# Fitting a helical minibinder to an ApaG domain

A β-sheet poses an awkward chemical problem for a helical binder. On this target, an ApaG domain-containing protein from Verrucomicrobiota, the strands mix aromatic rings and glycines with charged side chains, and loops run alongside. A binder has to cover the nonpolar surface without stranding charges away from water.

The target sequence is: MTVPFDLLPGLTATVDDVAYDPTRPAPPDRPHPFVYHVSIHNGSEETVNIFGRKWIVRDTDGDTLVVEGDGVVGQFPKLEPGQTFSYNSYHVIKAESTATGSFFGTTTQGRPVFVRIPRFEMHPPMLA

The starting minibinder has 77 residues: MPLSPEELEELKKEFGEEMKKRFSPEELKKNYGDKEDAEGFLIVVGIFLELVFKKAGPERIDRKVTRAFFSFLEENQ

Every structure and outcome here is a computational prediction, and none has been tested at the bench. Each mutant is made from the best design so far, called the parent, and compared with it.

## Helix 3 across the sheet

Does F41->M leave predicted binding intact? No, it impairs it. In the parent, F41 on helix 3 rests against target K54 and F104, while the mutant has no reliable modelled placement. Methionine is nonpolar but flexible, and may be a poor stand-in for a flat ring.

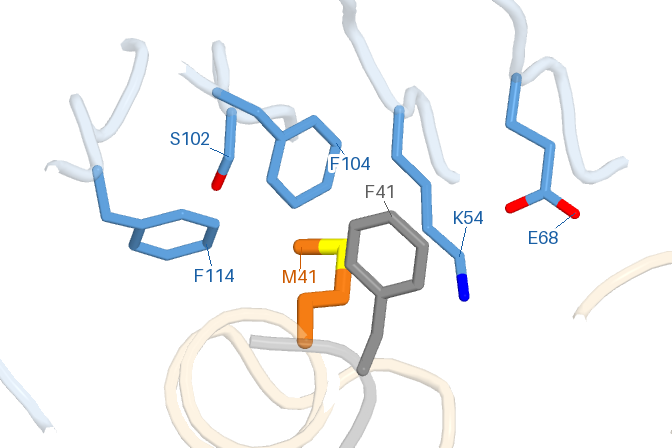
F41->M beside target K54, E68, S102, F104 and F114, with the old side chain in gray, the new one in orange and target residues in blue. Throughout, dashed lines are the polar contacts of just the one model drawn; the description keeps to bonds found in a majority of the models.

Does the mutant combining E36->D and F41->Y lose predicted affinity? Yes, a great deal. The parent's loop residue E36 makes a salt bridge and a backbone hydrogen bond with target R58 and touches target T64. Aspartate shortens that reach, and tyrosine adds a hydroxyl to the ring at 41. The new contacts are uncertain, and either substitution could be responsible.

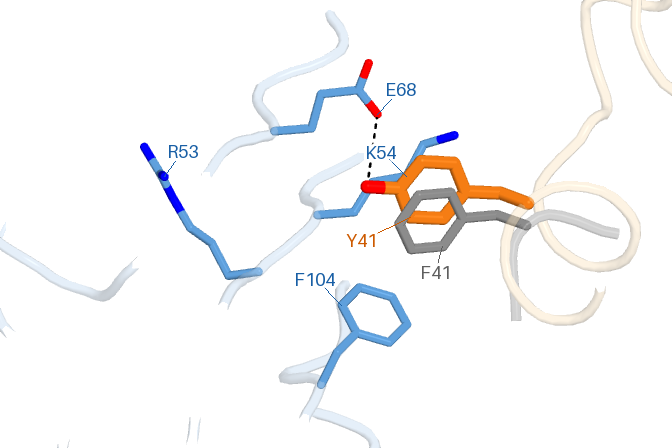
F41->Y with target R53, K54, E68 and F104.

Does L49->N give better predicted affinity than the parent has? No, far poorer. L49, on helix 3, lies over target G105 and T106. Glycine leaves room for a partner's side chain, and a polar amide probably fills that space less favorably than leucine, though the mutant's position is unresolved.

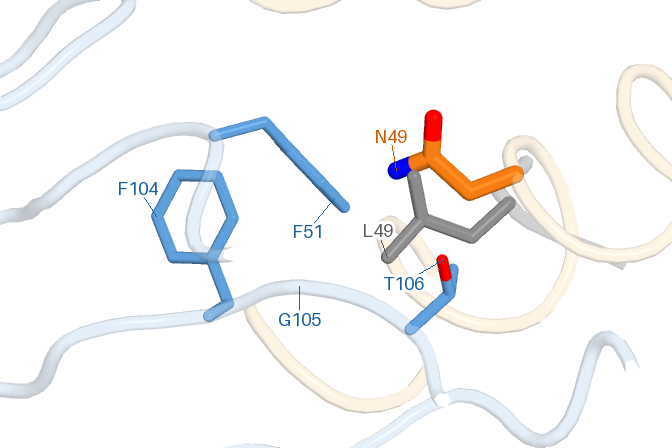
L49->N with target F51, F104, G105 and T106.

Does modelled binding hold up under F41->L? No, it weakens. Leucine keeps the hydrophobic character but removes the ring that meets target K54 and F104. No dependable arrangement emerges, but the result suggests that being nonpolar is not enough here.

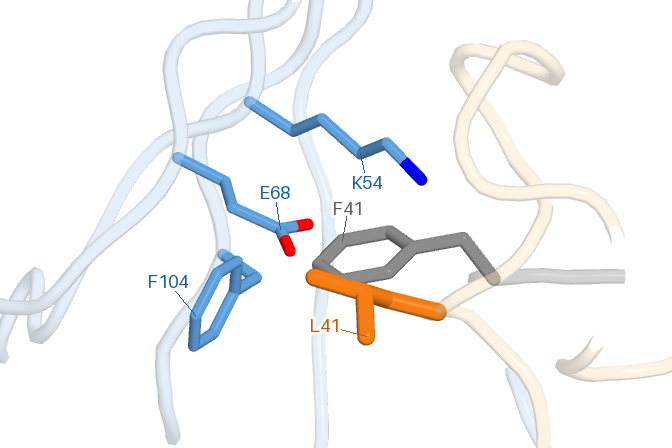
F41->L with target K54, E68 and F104.

Does E39->I cost the binder predicted affinity? Yes, affinity is lost. E39, early in helix 3, leans on target F5. Isoleucine might seem a natural partner for that ring, but where it would sit is unclear, and the parent's contact does not explain the loss.

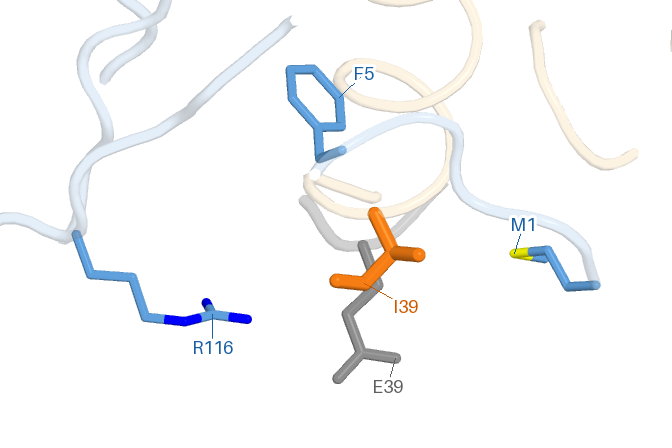
E39->I with target M1, F5 and R116.

Is F41->W expected to bind better than the parent? No, it is expected to bind worse. Tryptophan offers target K54 and F104 a larger aromatic surface, possibly too large for the space. That remains a guess, since the complex cannot be modelled with confidence.

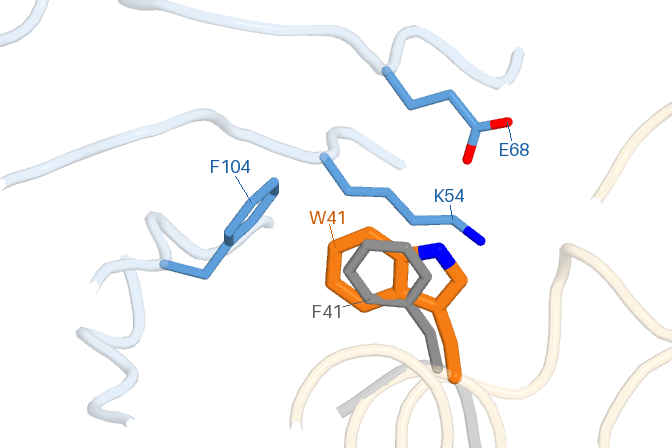
F41->W with target K54, E68 and F104.

Do L49->I and R63->L together preserve predicted binding? No, they impair it. Isoleucine changes the branching of the side chain over target G105 and T106, while leucine removes a positive charge from helix 4 beside target D70 and F76. The mutant's contacts are unknown, and the two effects cannot be separated.

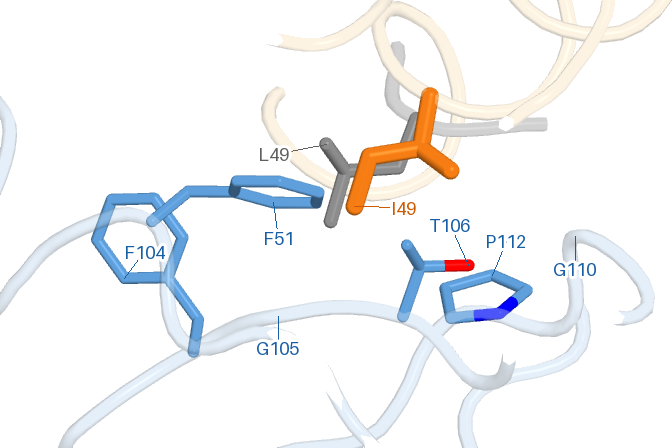
L49->I with target F51, F104, G105, T106, G110 and P112.

Does the A38->L mutant lose predicted affinity? No, it gains a great deal and becomes the parent. Alanine, near the start of helix 3, only grazes target I56. Leucine reaches target K54, G101 and S102, and binder I43 also comes into contact with target M1. The larger side chain probably fills a hollow above the glycine that a methyl group leaves empty.

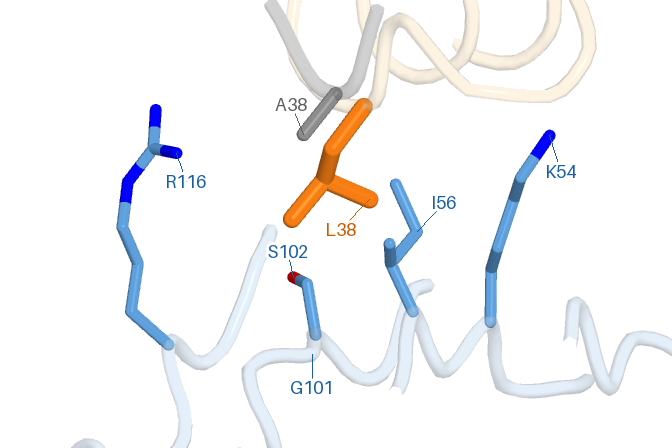
A38->L with target K54, I56, G101, S102 and R116.

Does L42->D improve on this parent's computed affinity? No, it falls far below. L42, on helix 3, sits against target V3, S102 and F114. Aspartate still touches F114, hydrogen-bonds to S102 and forms a salt bridge with target R116. However, binder E39 loses its own bridge to R116, and binder I43 leaves target M1. The new polar bonds apparently cannot repay the loss of nonpolar packing.

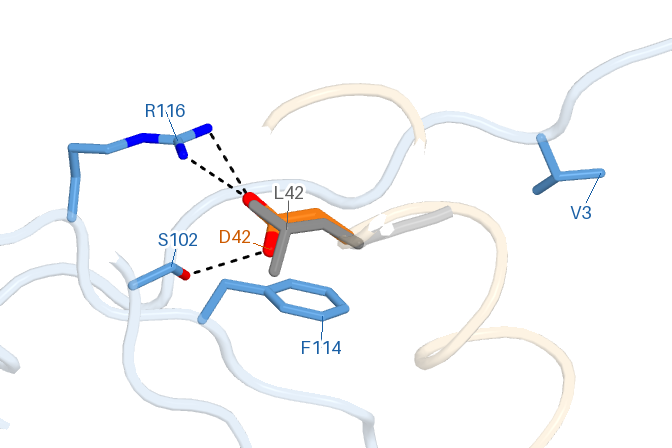
L42->D with target V3, S102, F114 and R116.

Does E50->V leave modelled binding intact? No, binding suffers. Glutamate, further along helix 3, scarcely reaches target P112, whereas valine settles against it. Binder I43 again loses target M1, so the local gain may come at the price of a poorer fit elsewhere.

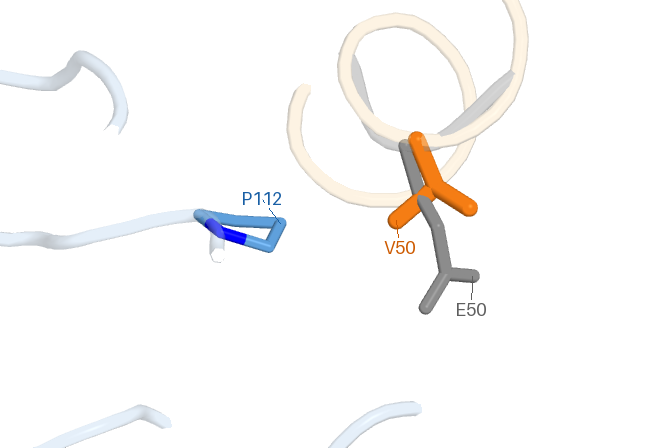
E50->V with target P112.

## Helix 4 and the acidic strand

Does the F70->R mutant lose predicted affinity? Yes, heavily. Binder F70, on helix 4, covers target E68, G69 and F104. Arginine exchanges these contacts for a salt bridge with target D70. Among other shifts, binder T66 gains a hydrogen bond to that aspartate, and binder K35 loses its bridge to target E68. Despite the acids nearby, this spot seems to suit a ring lying over the glycine.

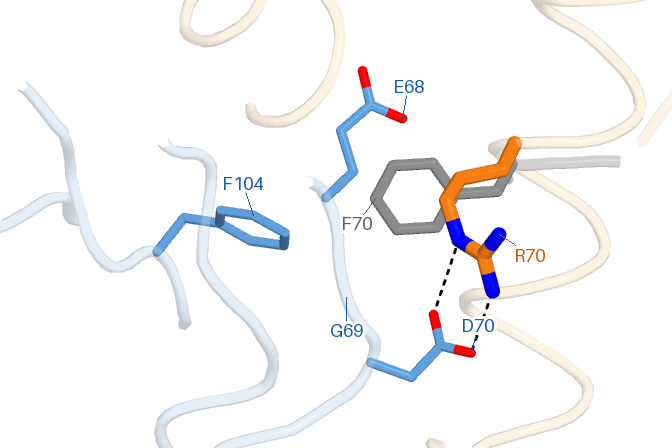
F70->R with target E68, G69, D70 and F104.

Does F70->L give better modelled affinity than the parent has? No, much poorer. Leucine keeps target G69 and F104 and touches target D70, but gives up target E68, which also loses its salt bridge with binder K35. Together with the arginine result, this points to the broad, flat shape of phenylalanine as the useful feature.

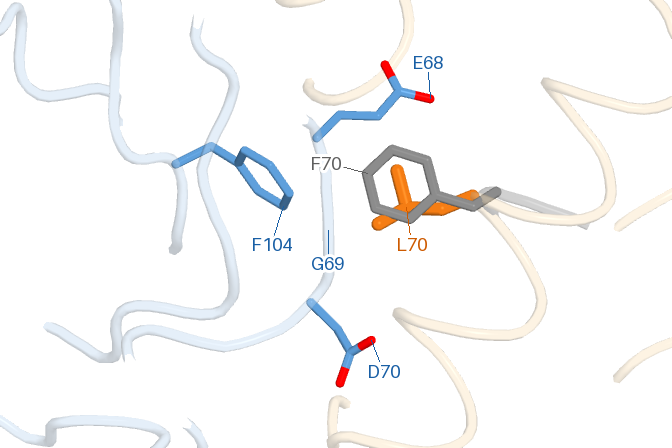
F70->L with target E68, G69, D70 and F104.

## Around target F114 and F51

Does predicted binding withstand L42->V? No, it is impaired. Valine keeps target F114 but trades target V3 and S102 for P4 and F5. The penalty is milder than with aspartate, suggesting that this position benefits from both leucine's nonpolar character and its length.

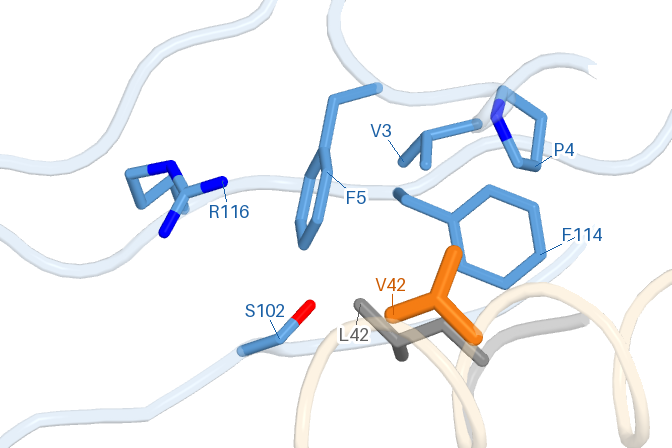
L42->V with target V3, P4, F5, S102, F114 and R116.

Does pairing G46->V with I61->V lower computed affinity? Yes, it does. G46, on helix 3, only brushes target P112 and F114, while valine presses against target F5 and P112. The shortened loop residue at binder position 61 still meets target F51, and binder E50 gains contact with P112. These contacts leave the loss unexplained, and neither substitution is tested alone.

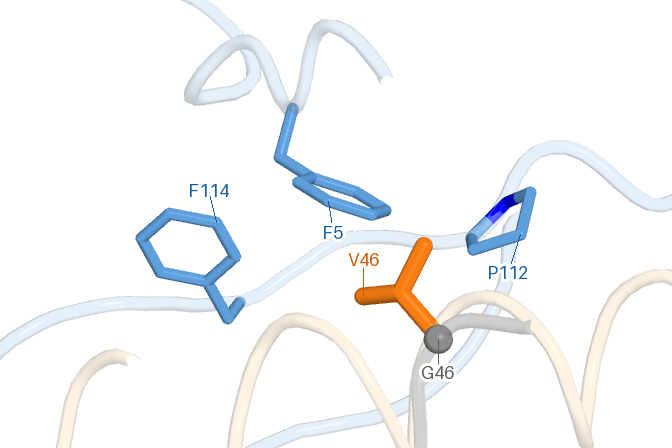
G46->V with target F5, P112 and F114.

Does T66->I raise predicted affinity above the parent's? Yes, and it is carried forward. On helix 4, threonine touches target D70 and F104. Isoleucine keeps both and adds target F51 and F76, so a larger, wholly nonpolar side chain seems to suit this aromatic cluster. Meanwhile, binder R63 shifts from target F76 to D70, and binder K35 loses its salt bridge with target E68.

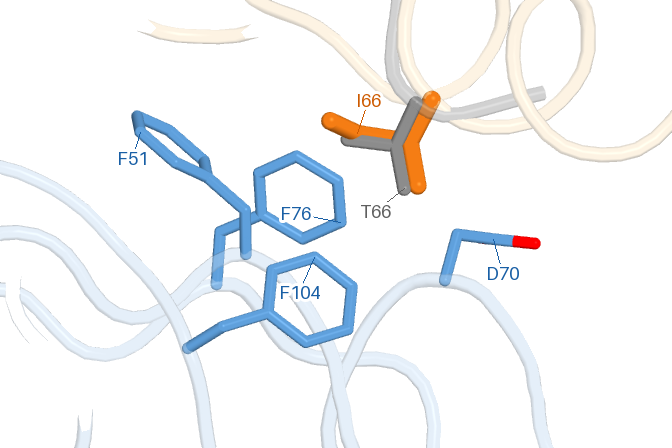
T66->I with target F51, D70, F76 and F104.

## From the target's N-terminus to the sheet

Does N31->L leave predicted binding intact? Yes, and it improves it, making this mutant the parent. Asparagine, on helix 2, has no lasting contact with the target. Leucine meets target M1, plausibly sheltering the methionine's nonpolar side chain. Binder E36 also gains a backbone hydrogen bond to target R58.

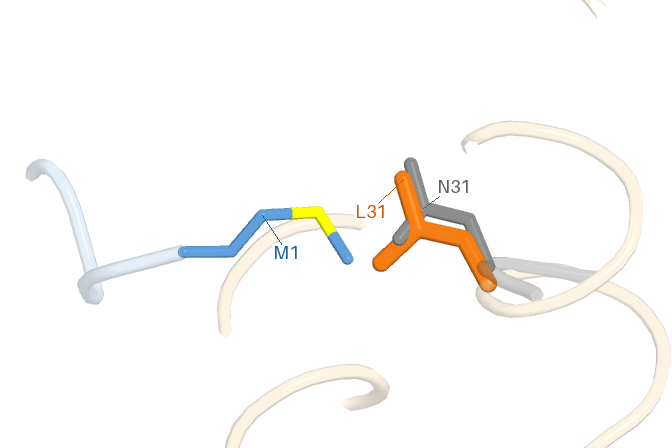
N31->L with target M1.

Does the mutant carrying I47->Y and F53->V lose modelled affinity? No, it gains, and both helix 3 substitutions are kept. I47 touches target F5, and tyrosine extends that contact to target P4. F53 spans target T108, Q109 and G110, while valine keeps only G110, which binder P58 now also reaches. A broader ring at 47 or a closer approach around 53 could help, but neither can be credited alone.

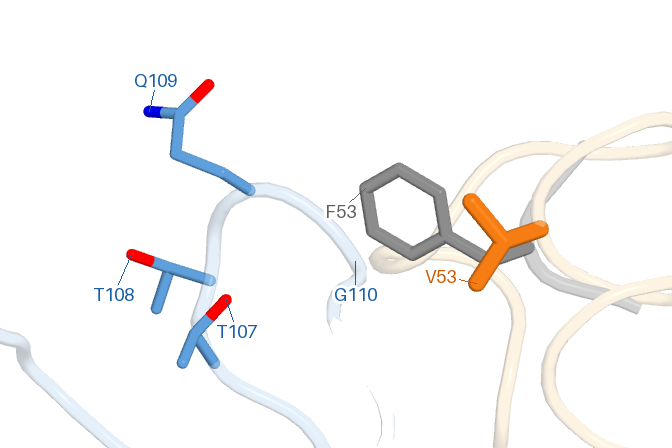
F53->V with target T107, T108, Q109 and G110.

Does F41->P give better predicted affinity than the parent has? No, poorer. Proline loses the ring's contact with target F104 and hardly reaches target K54. Binder D37 gains a backbone hydrogen bond to K54, but binder F23 and L38 lose target M1 and S102 respectively, and binder E36 loses its hydrogen bond to target T64. Lacking a backbone NH, proline may also disturb helix 3.

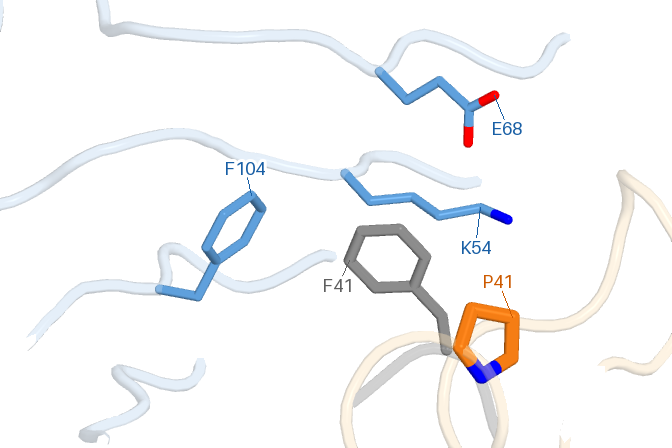
F41->P with target K54, E68 and F104.

## The whole interface

The best design carries N31->L, A38->L, I47->Y, F53->V and T66->I. It is predicted to bind far better than the start, with a confidently modelled interface.

Its sequence is: MPLSPEELEELKKEFGEEMKKRFSPEELKKLYGDKEDLEGFLIVVGYFLELVVKKAGPERIDRKVIRAFFSFLEENQ

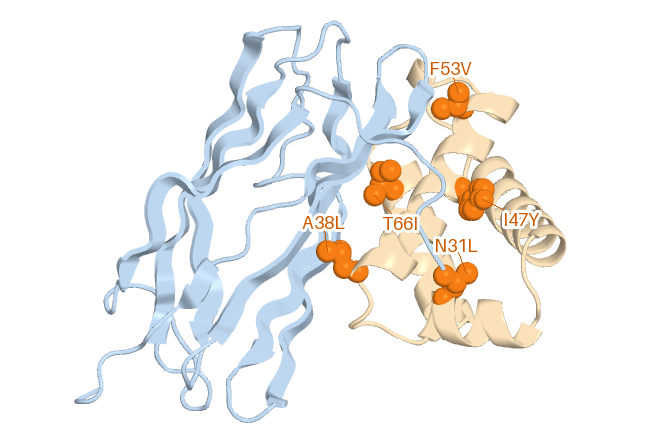
The final complex, with the target in pale blue, the binder in pale orange and side chains that differ from the start as orange spheres.

The predictions favor a nonpolar face on helices 3 and 4, fitted around target F104. They favor phenylalanine at binder positions 41 and 70, leucine at 38, 42 and 49, and isoleucine at 66 among the target's aromatic rings. Binder L38, L49 and F70 share a theme: each puts a substantial side chain over a target glycine.

At the rim, they favor leucine at binder position 31 against target M1, and tyrosine at 47 combined with valine at 53. Charged residues border this face, with binder E39 paired to target R116, and binder R63 and R67 to target D70.

The predictions argue against replacing the central nonpolar residues with polar or charged ones, even when a salt bridge results, and against exchanging either central phenylalanine for another hydrophobic shape. Nor do they reward hydrophobicity everywhere, as isoleucine at 39 and valine at 50 show. Extra nonpolar bulk appears to pay where it fits an uncovered patch of the target.